# Substitutions in a minibinder against a DnaA C-terminal domain protein

The starting design is a helical minibinder of 88 residues, seated against a largely helical patch of the chromosomal replication initiator DnaA C-terminal domain-containing protein from Aquimarina algiphila. All structures and binding outcomes here are computed, and none has been measured.

Target sequence: MMSDNSLAQQYTYTDLQHSVDELVGKYGLEKAVQMLKIFSQNTQIKVTNPRRLKLITDYVVAECAEIFDVNEQQLSSSTIREYREARMACYHLLSKYTGSSYARIGQRFGWEYHNVFYFYHKCEEILSLPGYYKNFIKMYNALEASTINFISKLN

Starting design: DPLEGMDPDEKAAYWWGLALKEIAKQQGMSSKEAAHNIHNTLFSLPPELAKEMLAMILKEAVKKGVITKEEAKAVYRYVVKLIEKAAQ

Computed backbone of the complex, before any changes:
């Protein structure tokens, strides 16, 4: 019986090149390089250290409040549109850069799995339509760049 | 009203959450990560199998009365859209 996942998923150089091209196409060259550096410096996307997870989460929340110009103390609970958008960006980035489950992210903000599930995928949809959501995407990109930079320095 | 202010996709996500809670309960899974485990299984399957699993989950949730048949149809349309987008 197979004991090695590599036999089920055989990758070629062309597959790698396509994956890198897709990353560059989606994020631009500079962000793609920063993301690859984070991955190569940290061999796990999933953050399992509780202190490291708390540091990243607290940073993202504080920086999000600054960038989105919202009150940090209300960021978790407010149902006002600006706060929902800011929190959506937090959900997306925490899922992406810490590997936390939607339920675990929701626990941090006081929301259930379905809330995080919905807003994560809503964020994905918004990011796919840059012509319609320019202001949100500008703020999201600033928060993402700041998050990547913070994580890269946490060693 | 827990649905106040939700658009159709957000409502579908809410009903999906109810269905997942019921299935997790039936399988004796702890509630904390149970929805995540079922979600990951669903999105790891080939789309055709994922749609069959989704239909099974929703049929059981309807049978138990946690969502209506109309609500299940809304969930199916929404989650299938996400399954197919992930497969691209």
């Amino acid at each position: 019986m197979m004991s090695d996942n590599s036999l089920a998923q055989q990758y070629t150089y062309t597959d790698l090149q396509h994956s890198v091209d897709e990353l560059v196409g989606k994020y631009g060259l500079e962000k793609a390089v920063q993301m690859l550096k984070i991955f190569s410096q940290n061999t796990q996307i999933k953050v399992t250290n509780p202190r490291r997870l708390k540091l990243i989460t607290d940073y993202v929340v504080a920086e999000c409040a600054e960038i989105f110009d919202v009150n940090e103390q209300q960021l978790s609970s407010s149902t006002i549109r600006e706060y929902r958008e800011a929190r959506m960006a937090c959900y997306h980035l925490l899922s992406k850069y810490t590997g936390s489950s939607y339920a675990r992210i929701g626990q941090r903000f006081g929301w259930e799995y379905h809330n995080v599930f919905y807003f994560y995928h809503k964020c994905e949809e918004i990011l796919s339509l840059p012509g319609y959501y320019k202001n949100f995407i500008k703020m999201y990109n600033a928060l993402e760049a700041s998050t990547i930079n913070f994580i890269s320095k946490l060693n | 009203d827990p649905l106040e202010g939700m658009d159709p996709d957000e409502k579908a996500a809410y009903w999906w959450g109810l269905a997942l809670k019921e299935i997790a309960k039936q399988q004796g899974m702890s509630s904390k990560e149970a929805a995540h485990n079922i979600h990951n299984t669903l999105f790891s399957l080939p789309p055709e199998l994922a749609k069959e699993m989704l239909a099974m989950i929703l049929k059981e949730a309807v049978k138990k009365g946690v969502i209506t048949k109309e609500e299940a149809k809304a969930v199916y349309r929404y989650v299938v859209k996400l399954i197919e987008k992930a497969a691209q």

Binder D7, in a loop, joins D9, E10 and A13 of helix 1 around target Y118. Farther along that helix, Y14 meets target H114, W16 meets target F117, L20 meets target Y113, and K21 pairs with target E112. Helix 2 faces target S101, Y102 and Y113, while helix 4 covers target F117 and H121. This design is our initial running best.

## Step 1: L20R+K85Y

Binder L20 rests against target Y113, while K85, in helix 4, grazes target E124, E125 and S128. The predicted effect of L20R+K85Y on binding is strongly negative. The variant has no reliable pose. Putting a charge where leucine covered an aromatic ring may be costly, but this step cannot separate the two substitutions.

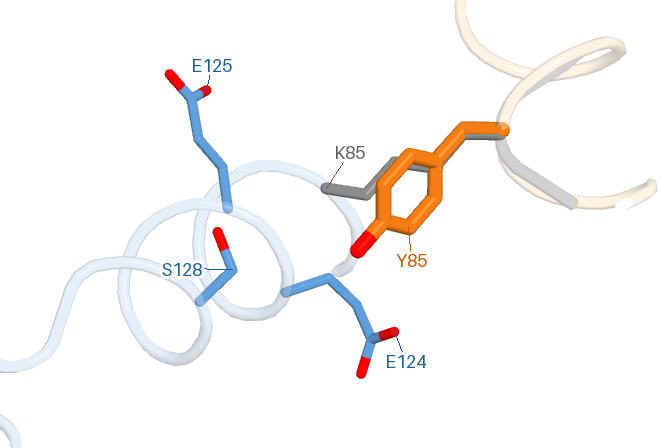
K85Y laid onto the earlier pose near target E124, E125 and S128, with the old side chain gray, the new one orange and target residues blue. The close-ups each come from a single predicted structure, whose polar contacts are dashed; some don't hold up in repeat predictions, and the text doesn't count them.

## Step 2: H39M

Binder H39, in helix 2, lies against target Y102. Against the target, H39M is predicted to make a much worse binder. The methionine's contacts are uncertain, because the complex is poorly defined. A flexible thioether probably cannot stand in for a flat, polar ring among these aromatics.

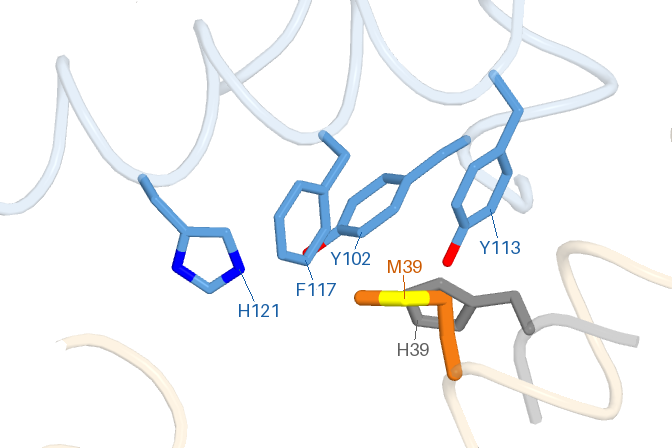
H39M with target Y102, Y113, F117 and H121.

## Step 3: A13T

The methyl group of binder A13 sits against target Y118. A13T is computed to be highly unfavorable for binding. No trustworthy placement emerges, so we can only infer that a branched side chain is too bulky where helix 1 approaches the ring.

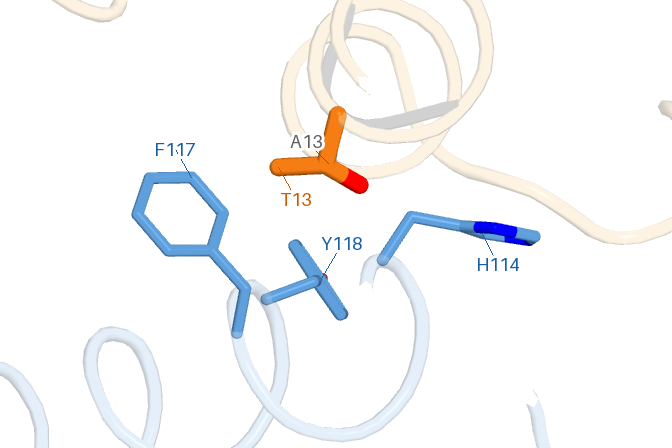
A13T laid onto the earlier pose, with target H114, F117 and Y118.

## Step 4: E10W

Binder E10 also leans on target Y118, from one helical turn earlier. With E10W applied, binding to the target is expected to be sharply reduced. The model finds no convincing arrangement. A nearby tyrosine does not guarantee stacking, and the large indole may simply crowd it.

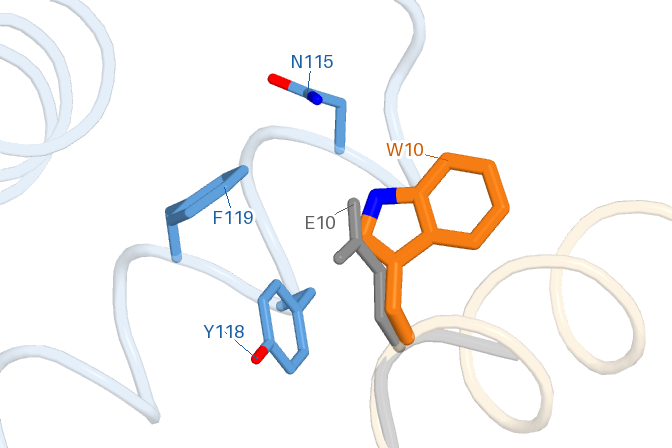
E10W laid onto the earlier pose, with target N115, Y118 and F119.

## Step 5: W16L+Y78V

Binder W16 and Y78 converge on target F117 from helices 1 and 4. Modeling suggests that W16L+Y78V greatly loosens binding relative to the running best. Again the pose is unreliable. Shrinking both aromatics could uncover target F117 or disturb the binder's own packing, and neither substitution can be blamed individually.

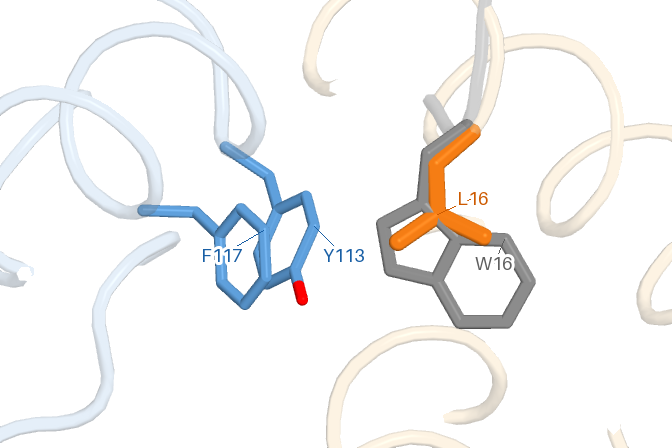
W16L laid onto the earlier pose, with target Y113 and F117.

## Step 6: E33S

Binder E33, in helix 2, has no persistent contact with the target. For E33S, the computed call is binding essentially unchanged, so the starting design stays. The serine also lacks a steady partner, although the pose shifts and binder K85 gains a hydrogen bond to target S128. Position 33 seems to contribute little directly.

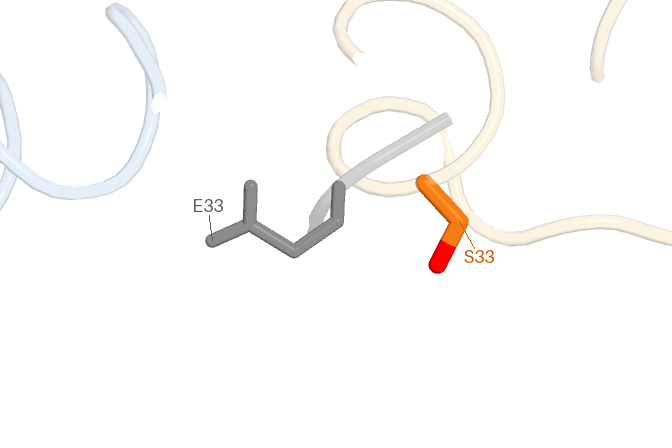
E33S with the old binder laid onto the new pose and no target residue close enough to draw.

## Step 7: A13L+G17E

Binder A13 contacts target Y118, and G17, a turn later, brushes target H114. The modeled effect of A13L+G17E on binding is severely negative. There is no dependable pose to inspect. Both substitutions add bulk to the same helical face, which fits the crowding inferred for A13T, though their shares are unknown.

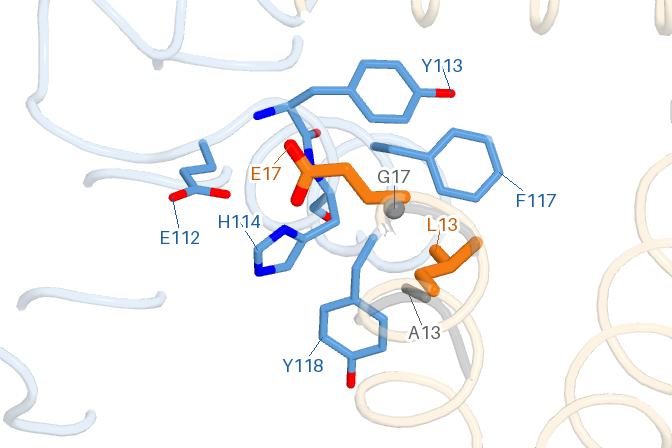
A13L+G17E laid onto the earlier pose, with target E112, Y113, H114, F117 and Y118.

## Step 8: K21V

Binder K21 forms a salt bridge with target E112. K21V makes for a worse binder in the prediction. Valine holds no steady contact, and the pose moves, bringing binder A13 against target F117. That extra packing apparently does not repay the lost charge pair.

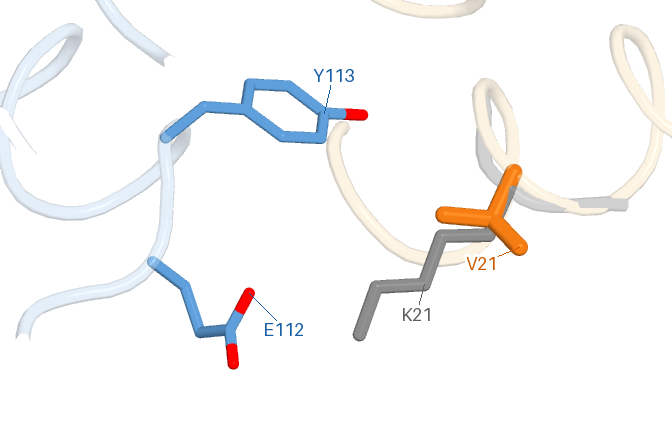
K21V with target E112 and Y113.

## Step 9: K85H

Binder K85 only skims target E124, E125 and S128. K85H is predicted to be roughly neutral for binding and is not kept. Histidine lightly touches target E124 and S128. Elsewhere, binder A13, T41 and F43 gain packing against target F39 in the case of T41, and target F117 and H121 for A13 and F43 respectively. More contacts evidently need not mean a better design.

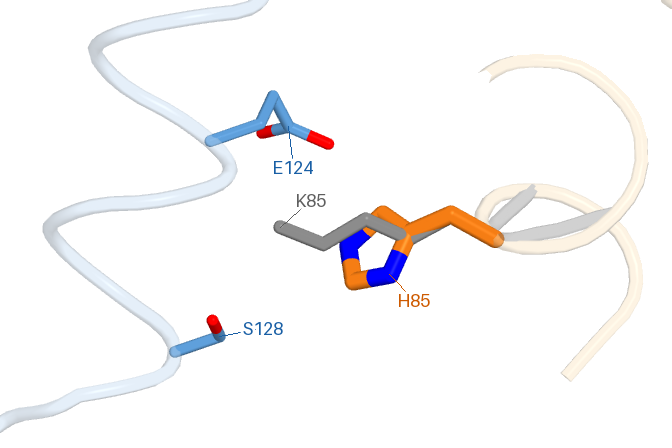
K85H with target E124 and S128, the old binder laid onto the new pose.

## Step 10: H36E

Binder H36, in helix 2, rests on S101 in a target loop. With H36E applied, predicted binding is enhanced, and this becomes the running best. The pose adjusts, and glutamate keeps the packing while adding a hydrogen bond to target S101. A carboxylate is a good acceptor for serine, which plausibly explains the gain.

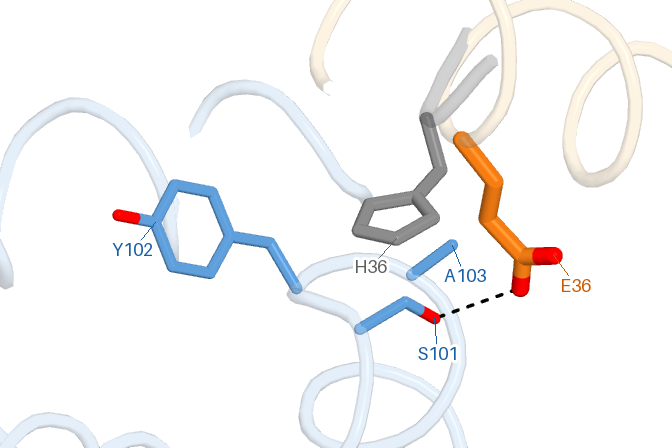
H36E with target S101, Y102 and A103.

## Step 11: N40D

Binder N40, a turn along from E36, has no stable partner on the target. The modeled complex suggests that N40D tightens binding, and it is carried forward with H36E. Aspartate makes no lasting contact either, so the contacts do not explain the result. Longer-range electrostatics is one possibility.

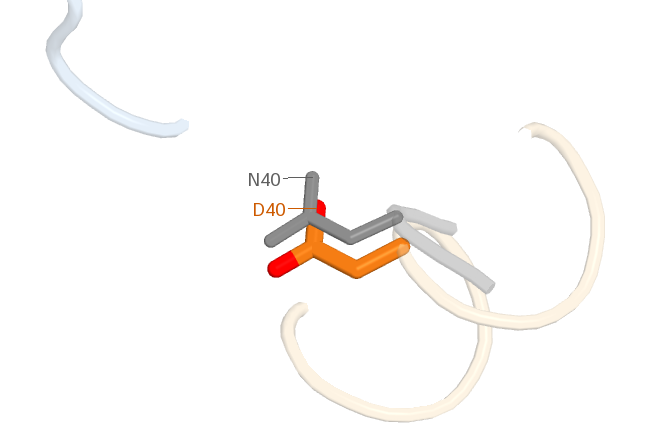
N40D, with no target residue close enough to draw.

## Step 12: K32N+N37T

In helix 2, binder K32 lies against target A103, while N37 has no consistent contact. For K32N+N37T, the computed call is improved binding, and both join the running best. The pose shifts, but N32 still meets target A103 and T37 remains unengaged. The contacts offer no clear cause, and the credit belongs to the pair.

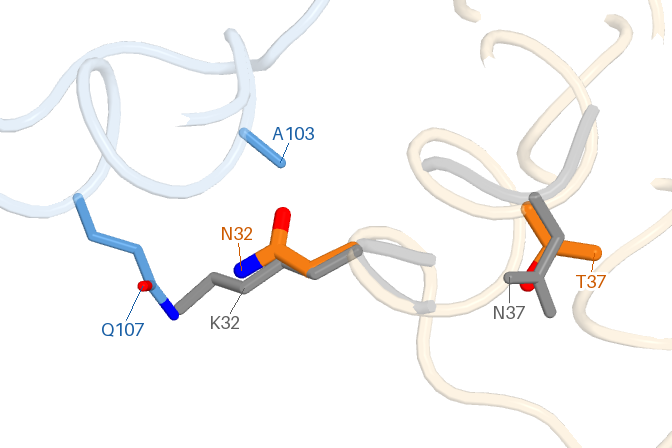
K32N+N37T with target A103 and Q107.

## Step 13: K21I

In the running best, binder K21 still pairs with target E112. The predicted effect of K21I on binding is negative, so lysine stays. Isoleucine finds no steady partner and the binder repositions. As with valine, the likely cost is the salt bridge, which a hydrocarbon side chain cannot make.

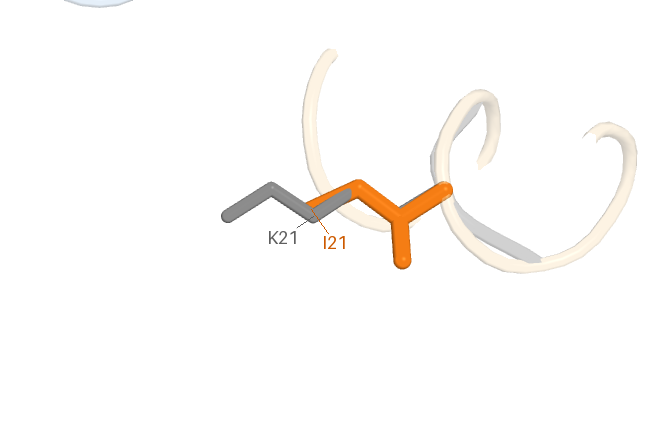
K21I with the old binder laid onto the new pose and no target residue close enough to draw.

## Step 14: E36K

Binder E36 both packs against target S101 and hydrogen bonds to it. Against the target, E36K is expected to make a far worse binder, and it is dropped. In the altered pose, lysine scarcely reaches target S101. Losing the acceptor and reversing the charge may both contribute.

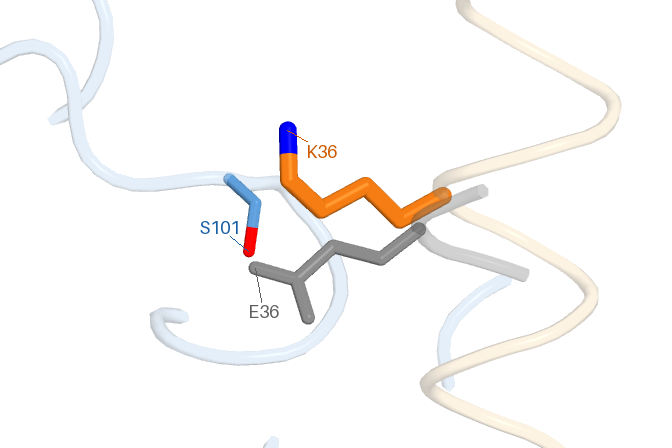
E36K with target S101.

## Step 15: E36D

We start again from binder E36, with its packing and hydrogen bond to target S101. E36D is predicted to be favorable for binding and enters the running best. Aspartate keeps the hydrogen bond without the packing, the pose shifts, and binder D7 gains packing against target Y118. The carboxylate seems to be what counts, and a shorter reach may seat the binder better.

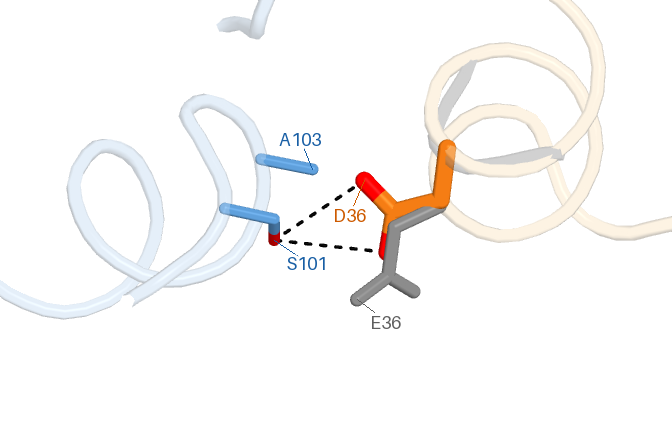
E36D with target S101 and A103.

## Step 16: K85Y

Binder K85 now makes only glancing contact with target E124 and E125. With K85Y applied, modeled binding is about maintained, and the running best stands. Tyrosine just brushes target E124. This tolerance points to L20R as the likely problem in step 1, although the background has since changed.

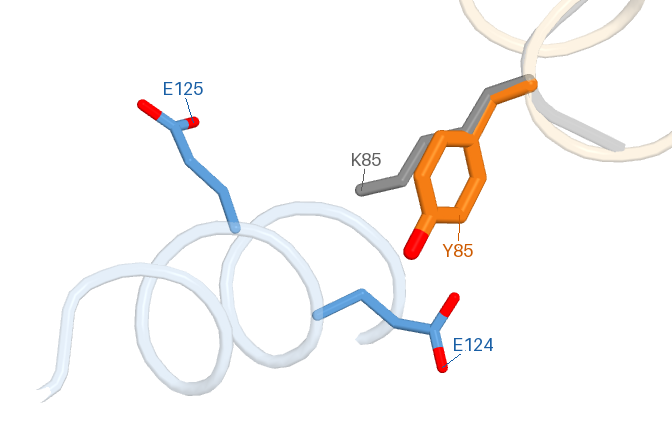
K85Y with target E124 and E125.

## The final design

The overall best comes from step 15 and carries K32N+H36D+N37T+N40D, all in helix 2. It is predicted to bind far better than the start, with a confidently modeled interface.

Final sequence: DPLEGMDPDEKAAYWWGLALKEIAKQQGMSSNEAADTIHDTLFSLPPELAKEMLAMILKEAVKKGVITKEEAKAVYRYVVKLIEKAAQ

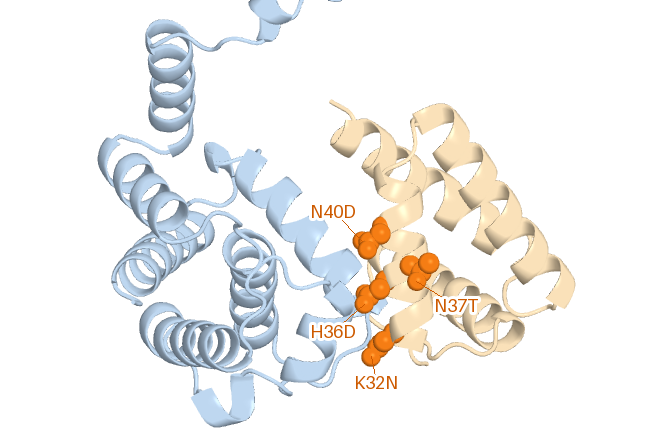
The whole final complex, with the target pale blue, the binder pale orange and side chains that differ from the start as orange spheres.

## What this target wants from a binder

The predictions favor a close fit around the target's aromatic residues. Target Y118 is surrounded by binder D7, D9, E10 and a small A13. Target F117 is covered by the large hydrophobic side chains of binder W16, F43, Y78 and L82, while target Y113 meets binder L20 and A35. Binder H39 is worth keeping as histidine: in the final model it touches target Y102, Y113 and F117 and hydrogen bonds to Y113.

Around that core, the predictions favor lysine at binder position 21 for target E112, and a carboxylate at 36, preferably aspartate, for target S101. They also favor binder D40 and the N32 and T37 pair, for reasons the contacts leave open. Binder positions 33 and 85 tolerate the substitutions tried without benefiting.

In the binder, they argue against extra bulk at 13, tryptophan at 10, methionine at 39, aliphatic residues at 21 and lysine at 36. Arginine at 20, glutamate at 17 and smaller residues at 16 and 78 also look risky, though that evidence comes only from paired substitutions.